Changes to a helical minibinder against a yeast ubiquitin hydrolase

The starting design was a 77-residue helical minibinder that laid its second and third helices against a largely helical surface of its target, a ubiquitin carboxyl-terminal hydrolase from Saccharomycetales. Every structure and outcome here was computed, and none rests on a binding measurement.

Target: MSGGWNTIESDAGVFTELVDKLQVKDIAFEELYSFDPETLQAIAPLYGVIFLFKYGEVDQTSAPLDGEYDESNESIFFARQRIQNACATQAVLNILLNRNDIDLGPELSNFKEFVGSFDSDLKGETISNSDLIRTIHNSFSSPNSFVDESQQSYKPDDDDELFHFIGYVRIDGNLYELDGLKKAPINHGPCANDDEFIMKLPQVLQNRIMHYKEGELRFSLLGIVKDRRKVLSEIGDEDGLSREIAKRESWSKENELRRQDLMGLVYQVVKSISSKQSDQEWNETLNKARTKGVSRILAKQLKK

Starting design: MSEEDEEFLEELRRRFYRKFGRFGPRLAEKLYRRVEKLYEKLSEEDRERFQERADEIMELLLETLELIEEIQERRRR

Co-folded model of the target and the binder:
Amino acid sequence: MSGGWNTIESDAGVFTELVDKLQVKDIAFEELYSFDPETLQAIAPLYGVIFLFKYGEVDQTSAPLDGEYDESNESIFFARQRIQNACATQAVLNILLNRNDIDLGPELSNFKEFVGSFDSDLKGETISNSDLIRTIHNSFSSPNSFVDESQQSYKPDDDDELFHFIGYVRIDGNLYELDGLKKAPINHGPCANDDEFIMKLPQVLQNRIMHYKEGELRFSLLGIVKDRRKVLSEIGDEDGLSREIAKRESWSKENELRRQDLMGLVYQVVKSISSKQSDQEWNETLNKARTKGVSRILAKQLKK
Amino acid sequence: MSEEDEEFLEELRRRFYRKFGRFGPRLAEKLYRRVEKLYEKLSEEDRERFQERADEIMELLLETLELIEEIQERRRR
Repeated sequence: MSGGWNTIESDAGVFTELVDKLQVKDIAFEELYSFDPETLQAIAPLYGVIFLFKYGEVDQTSAPLDGEYDESNESIFFARQRIQNACATQAVLNILLNRNDIDLGPELSNFKEFVGSFDSDLKGETISNSDLIRTIHNSFSSPNSFVDESQQSYKPDDDDELFHFIGYVRIDGNLYELDGLKKAPINHGPCANDDEFIMKLPQVLQNRIMHYKEGELRFSLLGIVKDRRKVLSEIGDEDGLSREIAKRESWSKENELRRQDLMGLVYQVVKSISSKQSDQEWNETLNKARTKGVSRILAKQLKK
Repeated sequence: MSEEDEEFLEELRRRFYRKFGRFGPRLAEKLYRRVEKLYEKLSEEDRERFQERADEIMELLLETLELIEEIQERRRR
């Protein structure tokens, strides 16, 4: 059940803009292609890591794969997943709201205070019912922009519906795994500071990966980090800062593409190939797609 | 999937980088992967039609991206 939540692409640029729109200060996301301590140290300050993967039978047991459930620490912000499409946003919130050194901004600070004493199920329900969080989450896709009268909404990728998000974060001197499909936070042992997080997380992730048969697990990693523009500016790395600014501009272009649902437009055009169109009919299909695309882009600009 | 399909897709990927690379190689790759998935779902007959019309589909993508870019530049003024 979607609960009015659109699918969202699992992308560093998307989540960076999402948290910016929630007014969280100085936070960005980084794609990680490896997780050795040197790689993690290179993107410090590192506040947490999101592990996203294709959920399978190994993951369906009631017991954690590693570590121990911690049902007793009521100070941990842990929201259980209520809606499949909100999985990524909930994983992000499960990390951000547990870091006292992140300026959450007014909206998330008020939200955290409001849900403070709620159990994990009610925290999850409250996220699912938040118009603010849902509206910002949904701003990265258009639900029905190119659906014809007889069609269901276009979905960008069937594989994205199978992916699940787990957060790893240091809370109160321990390394925690926060998985919204599990009953409680999972404690992976002592972790006194962020340097220890960087040194210990690789082993925790490697242990998880070893539970799967070779080649069976498909996963990606996102780091939640301090805004790299600030870090690079502070250390005087002008070349790095220029590359980061260019990266952020590329993200802006990609996110506008997501808001316009360009792939829905292309999907409708490609789908018409099976209709045995003449060259004239094909040209009319292309012209209709152009007109529809232009009208959508202009309409979204006027509504702002 | 046939060797002919694989050769077409390899060339199509190179064309995506040439045509869309100025918007970023990451964007070019993402656009290619989405189109690749659509192609793989087509029947053999429809794949041949796709191959005949691929240039026009890529041009539609390019025109739309250029419009988005132009609007973003005007808003920065």

The binder's second helix offered basic side chains to target Glu9, Asp11 and Glu254. Its long third helix followed a hydrophobic track that included target Leu257, Leu262, Val266, Val270, Trp282 and Ile297. Each candidate was compared with the baseline, the best design up to that point. Changes always refer to the binder.

1. The first candidate combined p.Leu27Met, p.Arg53Asp and p.Ile68Val. In helix 2, Leu27 had touched target Glu254 and Leu257. In helix 3, Arg53 had met target Gln277 and Trp282, and Ile68 target Glu256, Leu257, Gln260 and Ile297. The set was predicted to weaken binding. No reliable pose emerged, leaving the cause open.

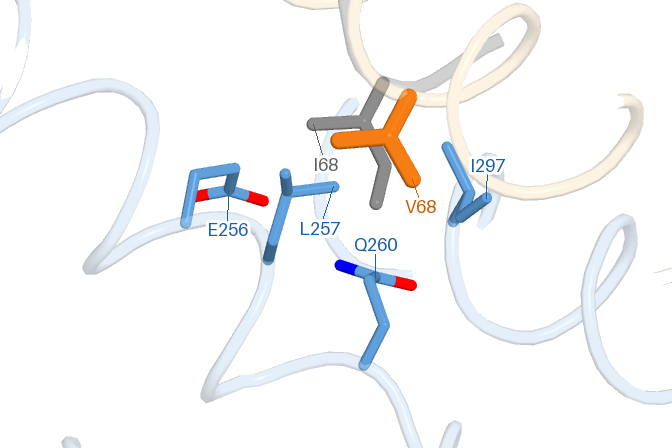
The p.Ile68Val change beside target Glu256, Leu257, Gln260 and Ile297, with the old side chain gray, the new one orange and target residues blue. Here and below, any dashes link polar atoms that lie close in one sampled model; the text counts only contacts that most of the models share.

2. Next came p.Lys30Trp, at a helix 2 lysine that had paired with target Glu9 and Asp11 but sat near Arg258. It was predicted to strengthen binding and entered the baseline. The tryptophan hydrogen-bonded to target Glu9 and lay against Arg258 and Met263, probably trading charge repulsion for broad contact.

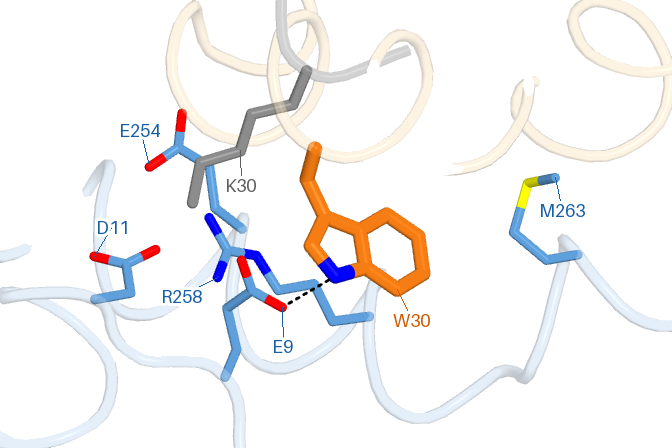
The p.Lys30Trp change among target Glu9, Asp11, Glu254, Arg258 and Met263.

3. The changes p.Leu38Ile and p.Phe50His altered residues that had shared target Val270, with Leu38 also reaching Tyr267 and Phe50 reaching Ile273. Predicted binding weakened sharply, and the pose became uncertain. A more polar ring may have suited this greasy patch poorly, though the isoleucine could also have contributed.

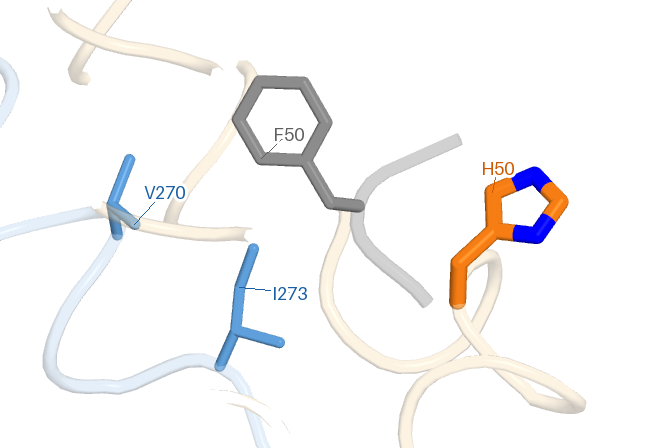
The p.Phe50His change, overlaid on the baseline pose, near target Val270 and Ile273.

4. This candidate paired p.Leu61Ile with p.Arg75Glu in helix 3. Leu61 had touched target Val266, while Arg75 had contacted Gln301 and the like-charged Lys304. The pair was predicted to strengthen binding and was kept. Ile61 still met target Val266, and Glu75 formed a salt bridge with Lys304. Better fit or relief of repulsion could explain the gain.

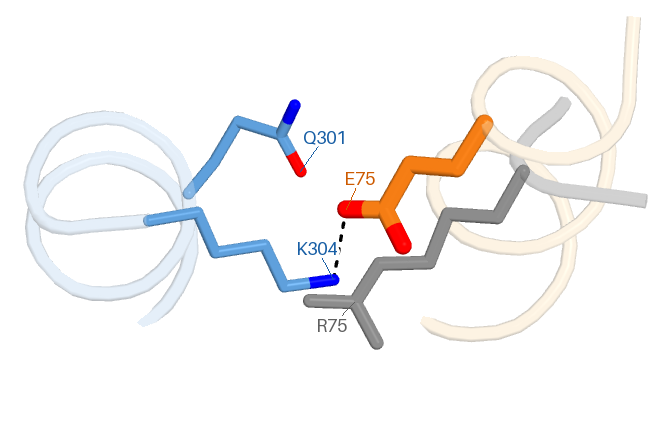
The p.Arg75Glu change beside target Gln301 and Lys304.

5. The single change p.Gln72Asn shortened a side chain that had only grazed target Glu256 and Gln260. The prediction was weaker binding. Asn72 gained a hydrogen bond to target Glu256, while binder Arg49 lost a distant salt bridge to target Asp279. These contacts gave no clear explanation.

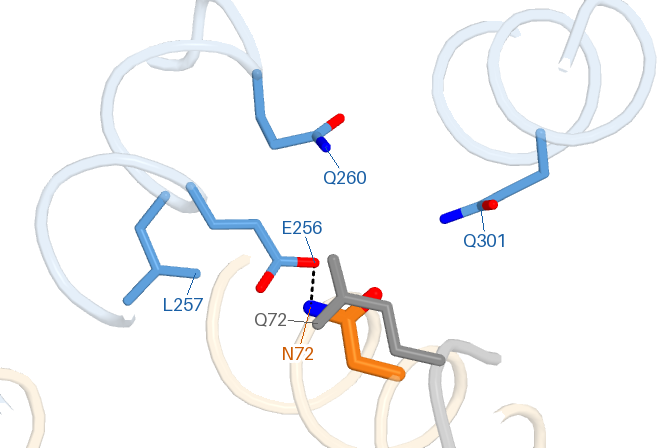
The p.Gln72Asn change near target Glu256, Leu257, Gln260 and Gln301.

6. Here p.Trp30Glu, p.Phe50Leu and p.Glu56Trp came together. Trp30 had contacted target Glu9, Arg258 and Met263, Phe50 had covered Val270 and Ile273, and Glu56 had hydrogen-bonded to Trp282. Binding was predicted to weaken greatly, with no dependable pose. Losing two aromatic contacts and placing an acid near target Glu9 were plausible causes.

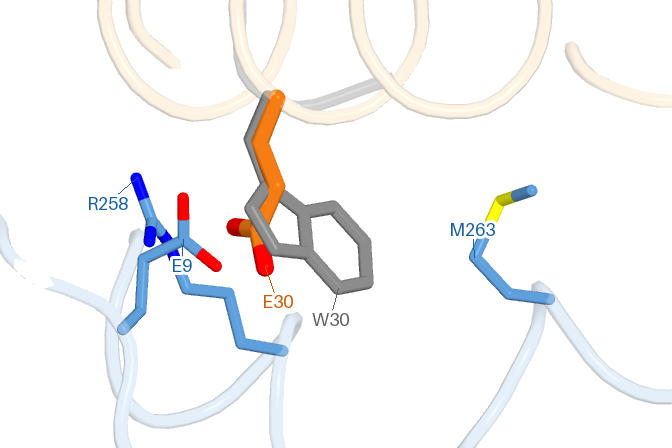
The p.Trp30Glu change, overlaid on the baseline pose, with target Glu9, Arg258 and Met263.

7. The next set was p.Pro25Leu, p.Leu27Tyr, p.Ile61Met and p.Glu69Leu. Pro25 had brushed target Glu254, Leu27 had contacted Glu254 and Leu257, Ile61 had met Val266, and Glu69 had paired with Lys253. Together they were predicted to weaken binding considerably. Met61 and Leu69 found extra hydrophobic contacts, but the salt bridge to target Lys253 vanished, as did the hydrogen bonds from binder positions 26 and 27 to Glu254. Those losses may have outweighed the packing.

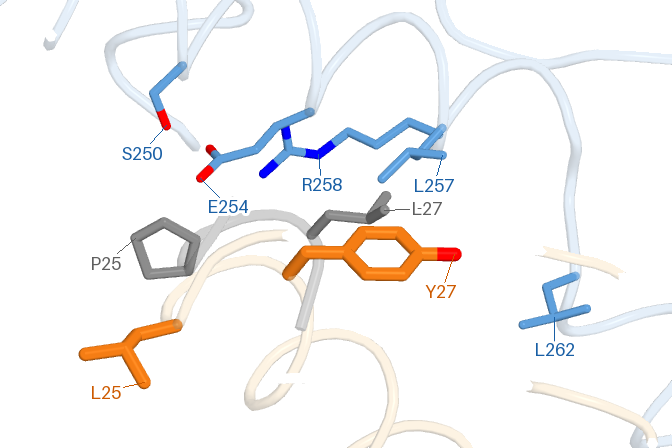
The p.Leu27Tyr and p.Pro25Leu changes near target Ser250, Glu254, Leu257, Arg258 and Leu262.

8. Helix 3 received p.Glu56Leu, p.Leu65Asn and p.Glu75Asp. The old residues had contacted target Trp282 and Leu286, Leu257 and Leu262, and Lys304, respectively. Much weaker binding was predicted, and no pose could be trusted. Leucine could not keep the hydrogen bond to target Trp282, and asparagine was probably a poor partner for two leucines.

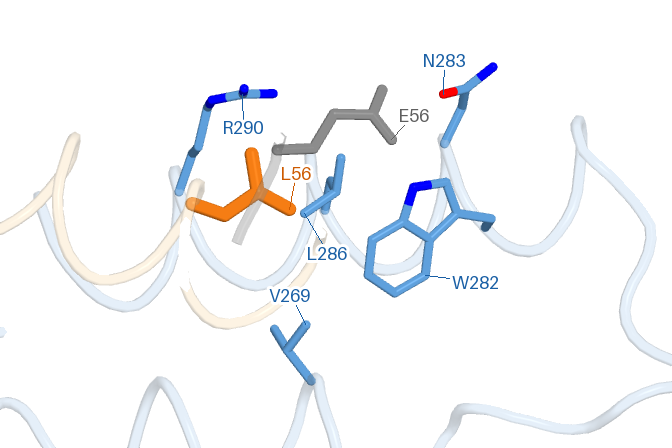
The p.Glu56Leu change, overlaid on the baseline pose, with target Val269, Trp282, Asn283, Leu286 and Arg290.

9. The same helix took p.Arg53Met, p.Ile61Val, p.Leu65Met and p.Leu67Met. Arg53 had engaged target Gln277, Asp279 and Trp282, while the others had lined the hydrophobic track at Val266, Leu257 and Leu262, and Val294 and Ile297. The combination was predicted to weaken binding severely. Its placement was unresolved, but losing arginine's polar contacts may have mattered.

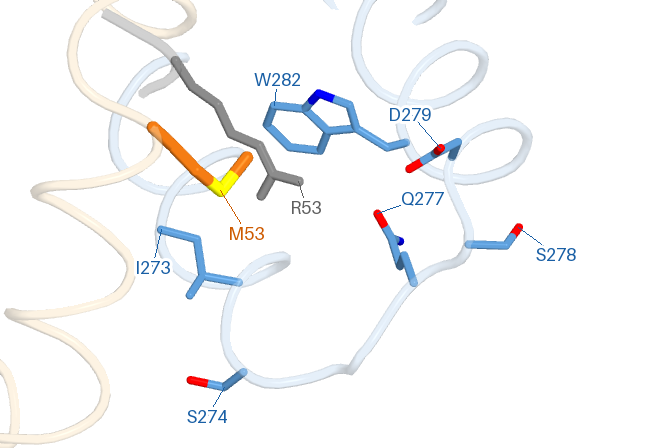
The p.Arg53Met change near target Ile273, Gln277, Asp279 and Trp282.

10. This candidate joined p.Leu27Met, at the contact with target Glu254 and Leu257, to p.Ile61Asp, opposite Val266. Predicted binding fell steeply, without a credible pose. Burying a charge against valine was a likely cost, although the methionine's share was unknown.

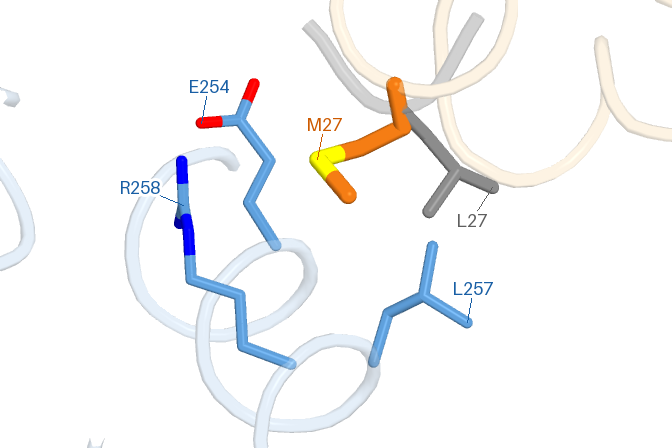
The p.Leu27Met change beside target Glu254, Leu257 and Arg258.

11. Aromatic rings arrived with p.Leu67Tyr and p.Gln72Trp. Leu67 had rested on target Val294 and Ile297, and Gln72 had skimmed Glu256 and Gln260. Predicted binding stayed about the same, so the baseline stood. Tyr67 added target Leu298, and Trp72 reached Ser252, Lys253 and Glu256. Polar contacts lost by binder Asp46 and Arg49 may have offset these additions.

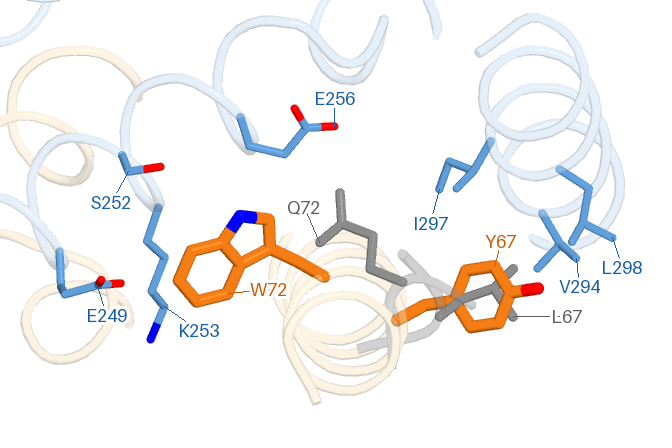
The p.Gln72Trp and p.Leu67Tyr changes with target Ser252, Lys253, Glu256, Val294, Ile297 and Leu298.

12. The changes p.Thr64Leu, p.Leu65Phe and p.Ile68Ala clustered in helix 3. Thr64 had touched target Leu262, Leu65 had met Leu257 and Leu262, and Ile68 had met Leu257, Gln260 and Ile297. The trio was predicted to strengthen binding and was carried forward. Leu64 now also reached target Gly293, Val294 and Ile297, Phe65 retained both leucine partners, and Ala68 kept Gln260 and Ile297. The small alanine may have made room for its larger hydrophobic neighbors.

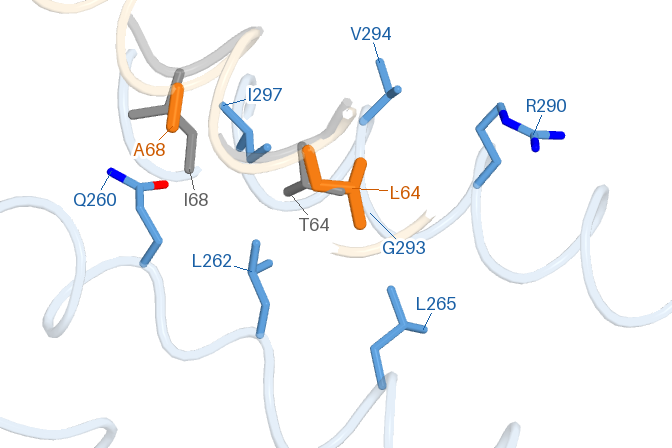
The p.Thr64Leu and p.Ile68Ala changes among target Gln260, Leu262, Gly293, Val294 and Ile297.

13. With p.Glu75Lys, the charge was reversed on a residue that had bonded to target Gln301 and Lys304. Binding was predicted to be essentially unchanged, and the glutamate stayed. Lys75 merely touched target Gln301, suggesting that the salt bridge near the binder's end contributed little.

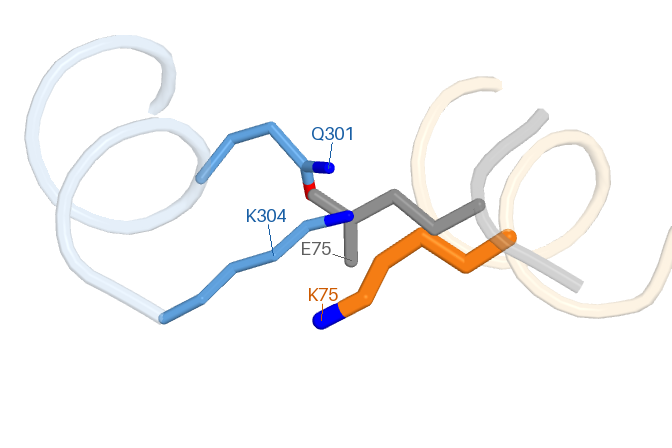
The p.Glu75Lys change beside target Gln301 and Lys304.

14. This candidate carried p.Leu27Ser, p.Lys37Ala and p.Ala68Ser. Leu27 had lain against target Glu254 and Leu257, Lys37 had paired with Asp160, and Ala68 had touched Gln260 and Ile297. These changes were predicted to weaken binding. The salt bridge disappeared, and the serines lost target Leu257 and Ile297, so any of the three could have contributed.

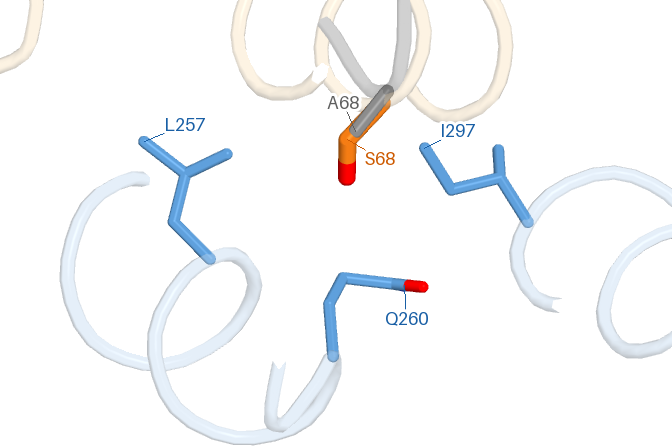
The p.Ala68Ser change near target Leu257, Gln260 and Ile297.

15. Midway along helix 3, p.Leu60Asp and p.Ile61Ala replaced residues that had covered target Ala289 and Arg290, and Val266, respectively. A large weakening of binding was predicted, and the pose was indeterminate. Stripping hydrophobic bulk from the center probably cost more than an acid near target Arg290 could repay.

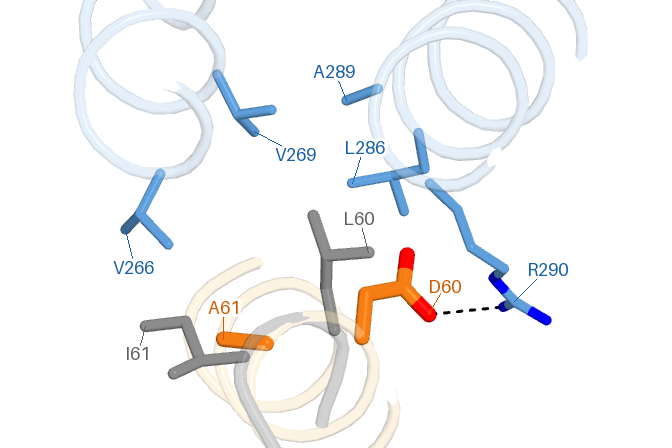
The p.Leu60Asp and p.Ile61Ala changes with target Val266, Val269, Leu286, Ala289 and Arg290.

16. Here p.Arg34Lys, p.Glu56Asp, p.Gln72Asn and p.Glu73Arg were combined. Arg34 had contacted target Glu9 and Met263, Glu56 had met Trp282 and Leu286, Gln72 had touched Glu256, and Glu73 had no stable partner. The set was predicted to strengthen binding and became the baseline. Asp56 kept its contacts, Lys34 lost target Glu9, and neither Asn72 nor Arg73 engaged firmly. Binder Asp46 gained a hydrogen bond to target Ser274, but the contacts did not clearly explain the result, especially as p.Gln72Asn alone had been unfavorable.

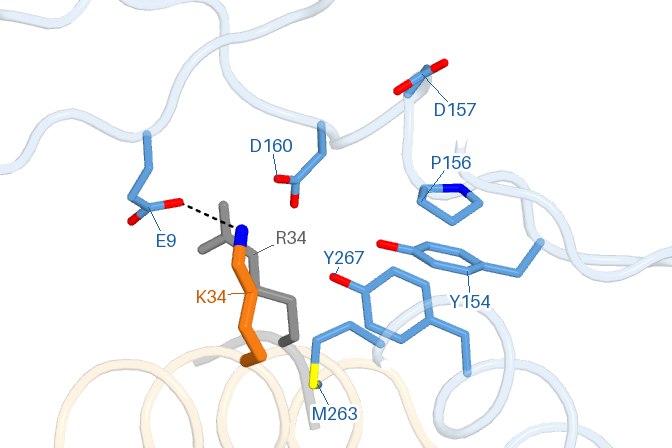
The p.Arg34Lys change near target Glu9, Tyr154, Asp157, Asp160, Met263 and Tyr267.

Candidate 16 was the best overall, with a confidently modelled interface and far stronger predicted binding than the start. It accumulated the changes from candidates 2, 4, 12 and 16.

Final design: MSEEDEEFLEELRRRFYRKFGRFGPRLAEWLYRKVEKLYEKLSEEDRERFQERADDIMELILELFELAEEINRRERR

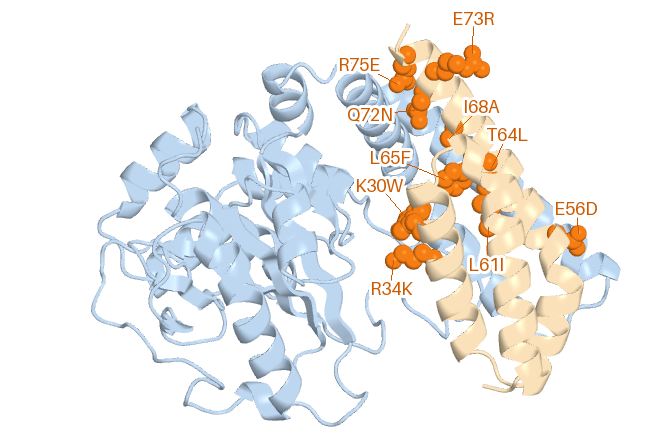
The final complex, with the target pale blue, the binder pale orange and side chains that differ from the start as orange spheres.

The predictions favored a continuous hydrophobic face: binder Leu27 and Phe65 on target Leu257, Leu38 and Phe50 around Val270, Leu60 on Ala289, Ile61 on Val266, and Leu64 with a small Ala68 beside Ile297. The clearest single gain was the broad, hydrogen-bonding ring of binder Trp30 against target Glu9, Arg258 and Met263.

Around that core, the favored designs kept binder Arg53 near target Gln277 and Asp279, an acid at binder position 56 to accept a hydrogen bond from target Trp282, and backbone hydrogen bonds to target Glu254. The charge at binder position 75 and extra aromatic bulk at 67 and 72 seemed to matter little. The predictions argued against polar or charged replacements at binder positions 27, 50, 60, 61 and 65, though that evidence came entirely from combined changes.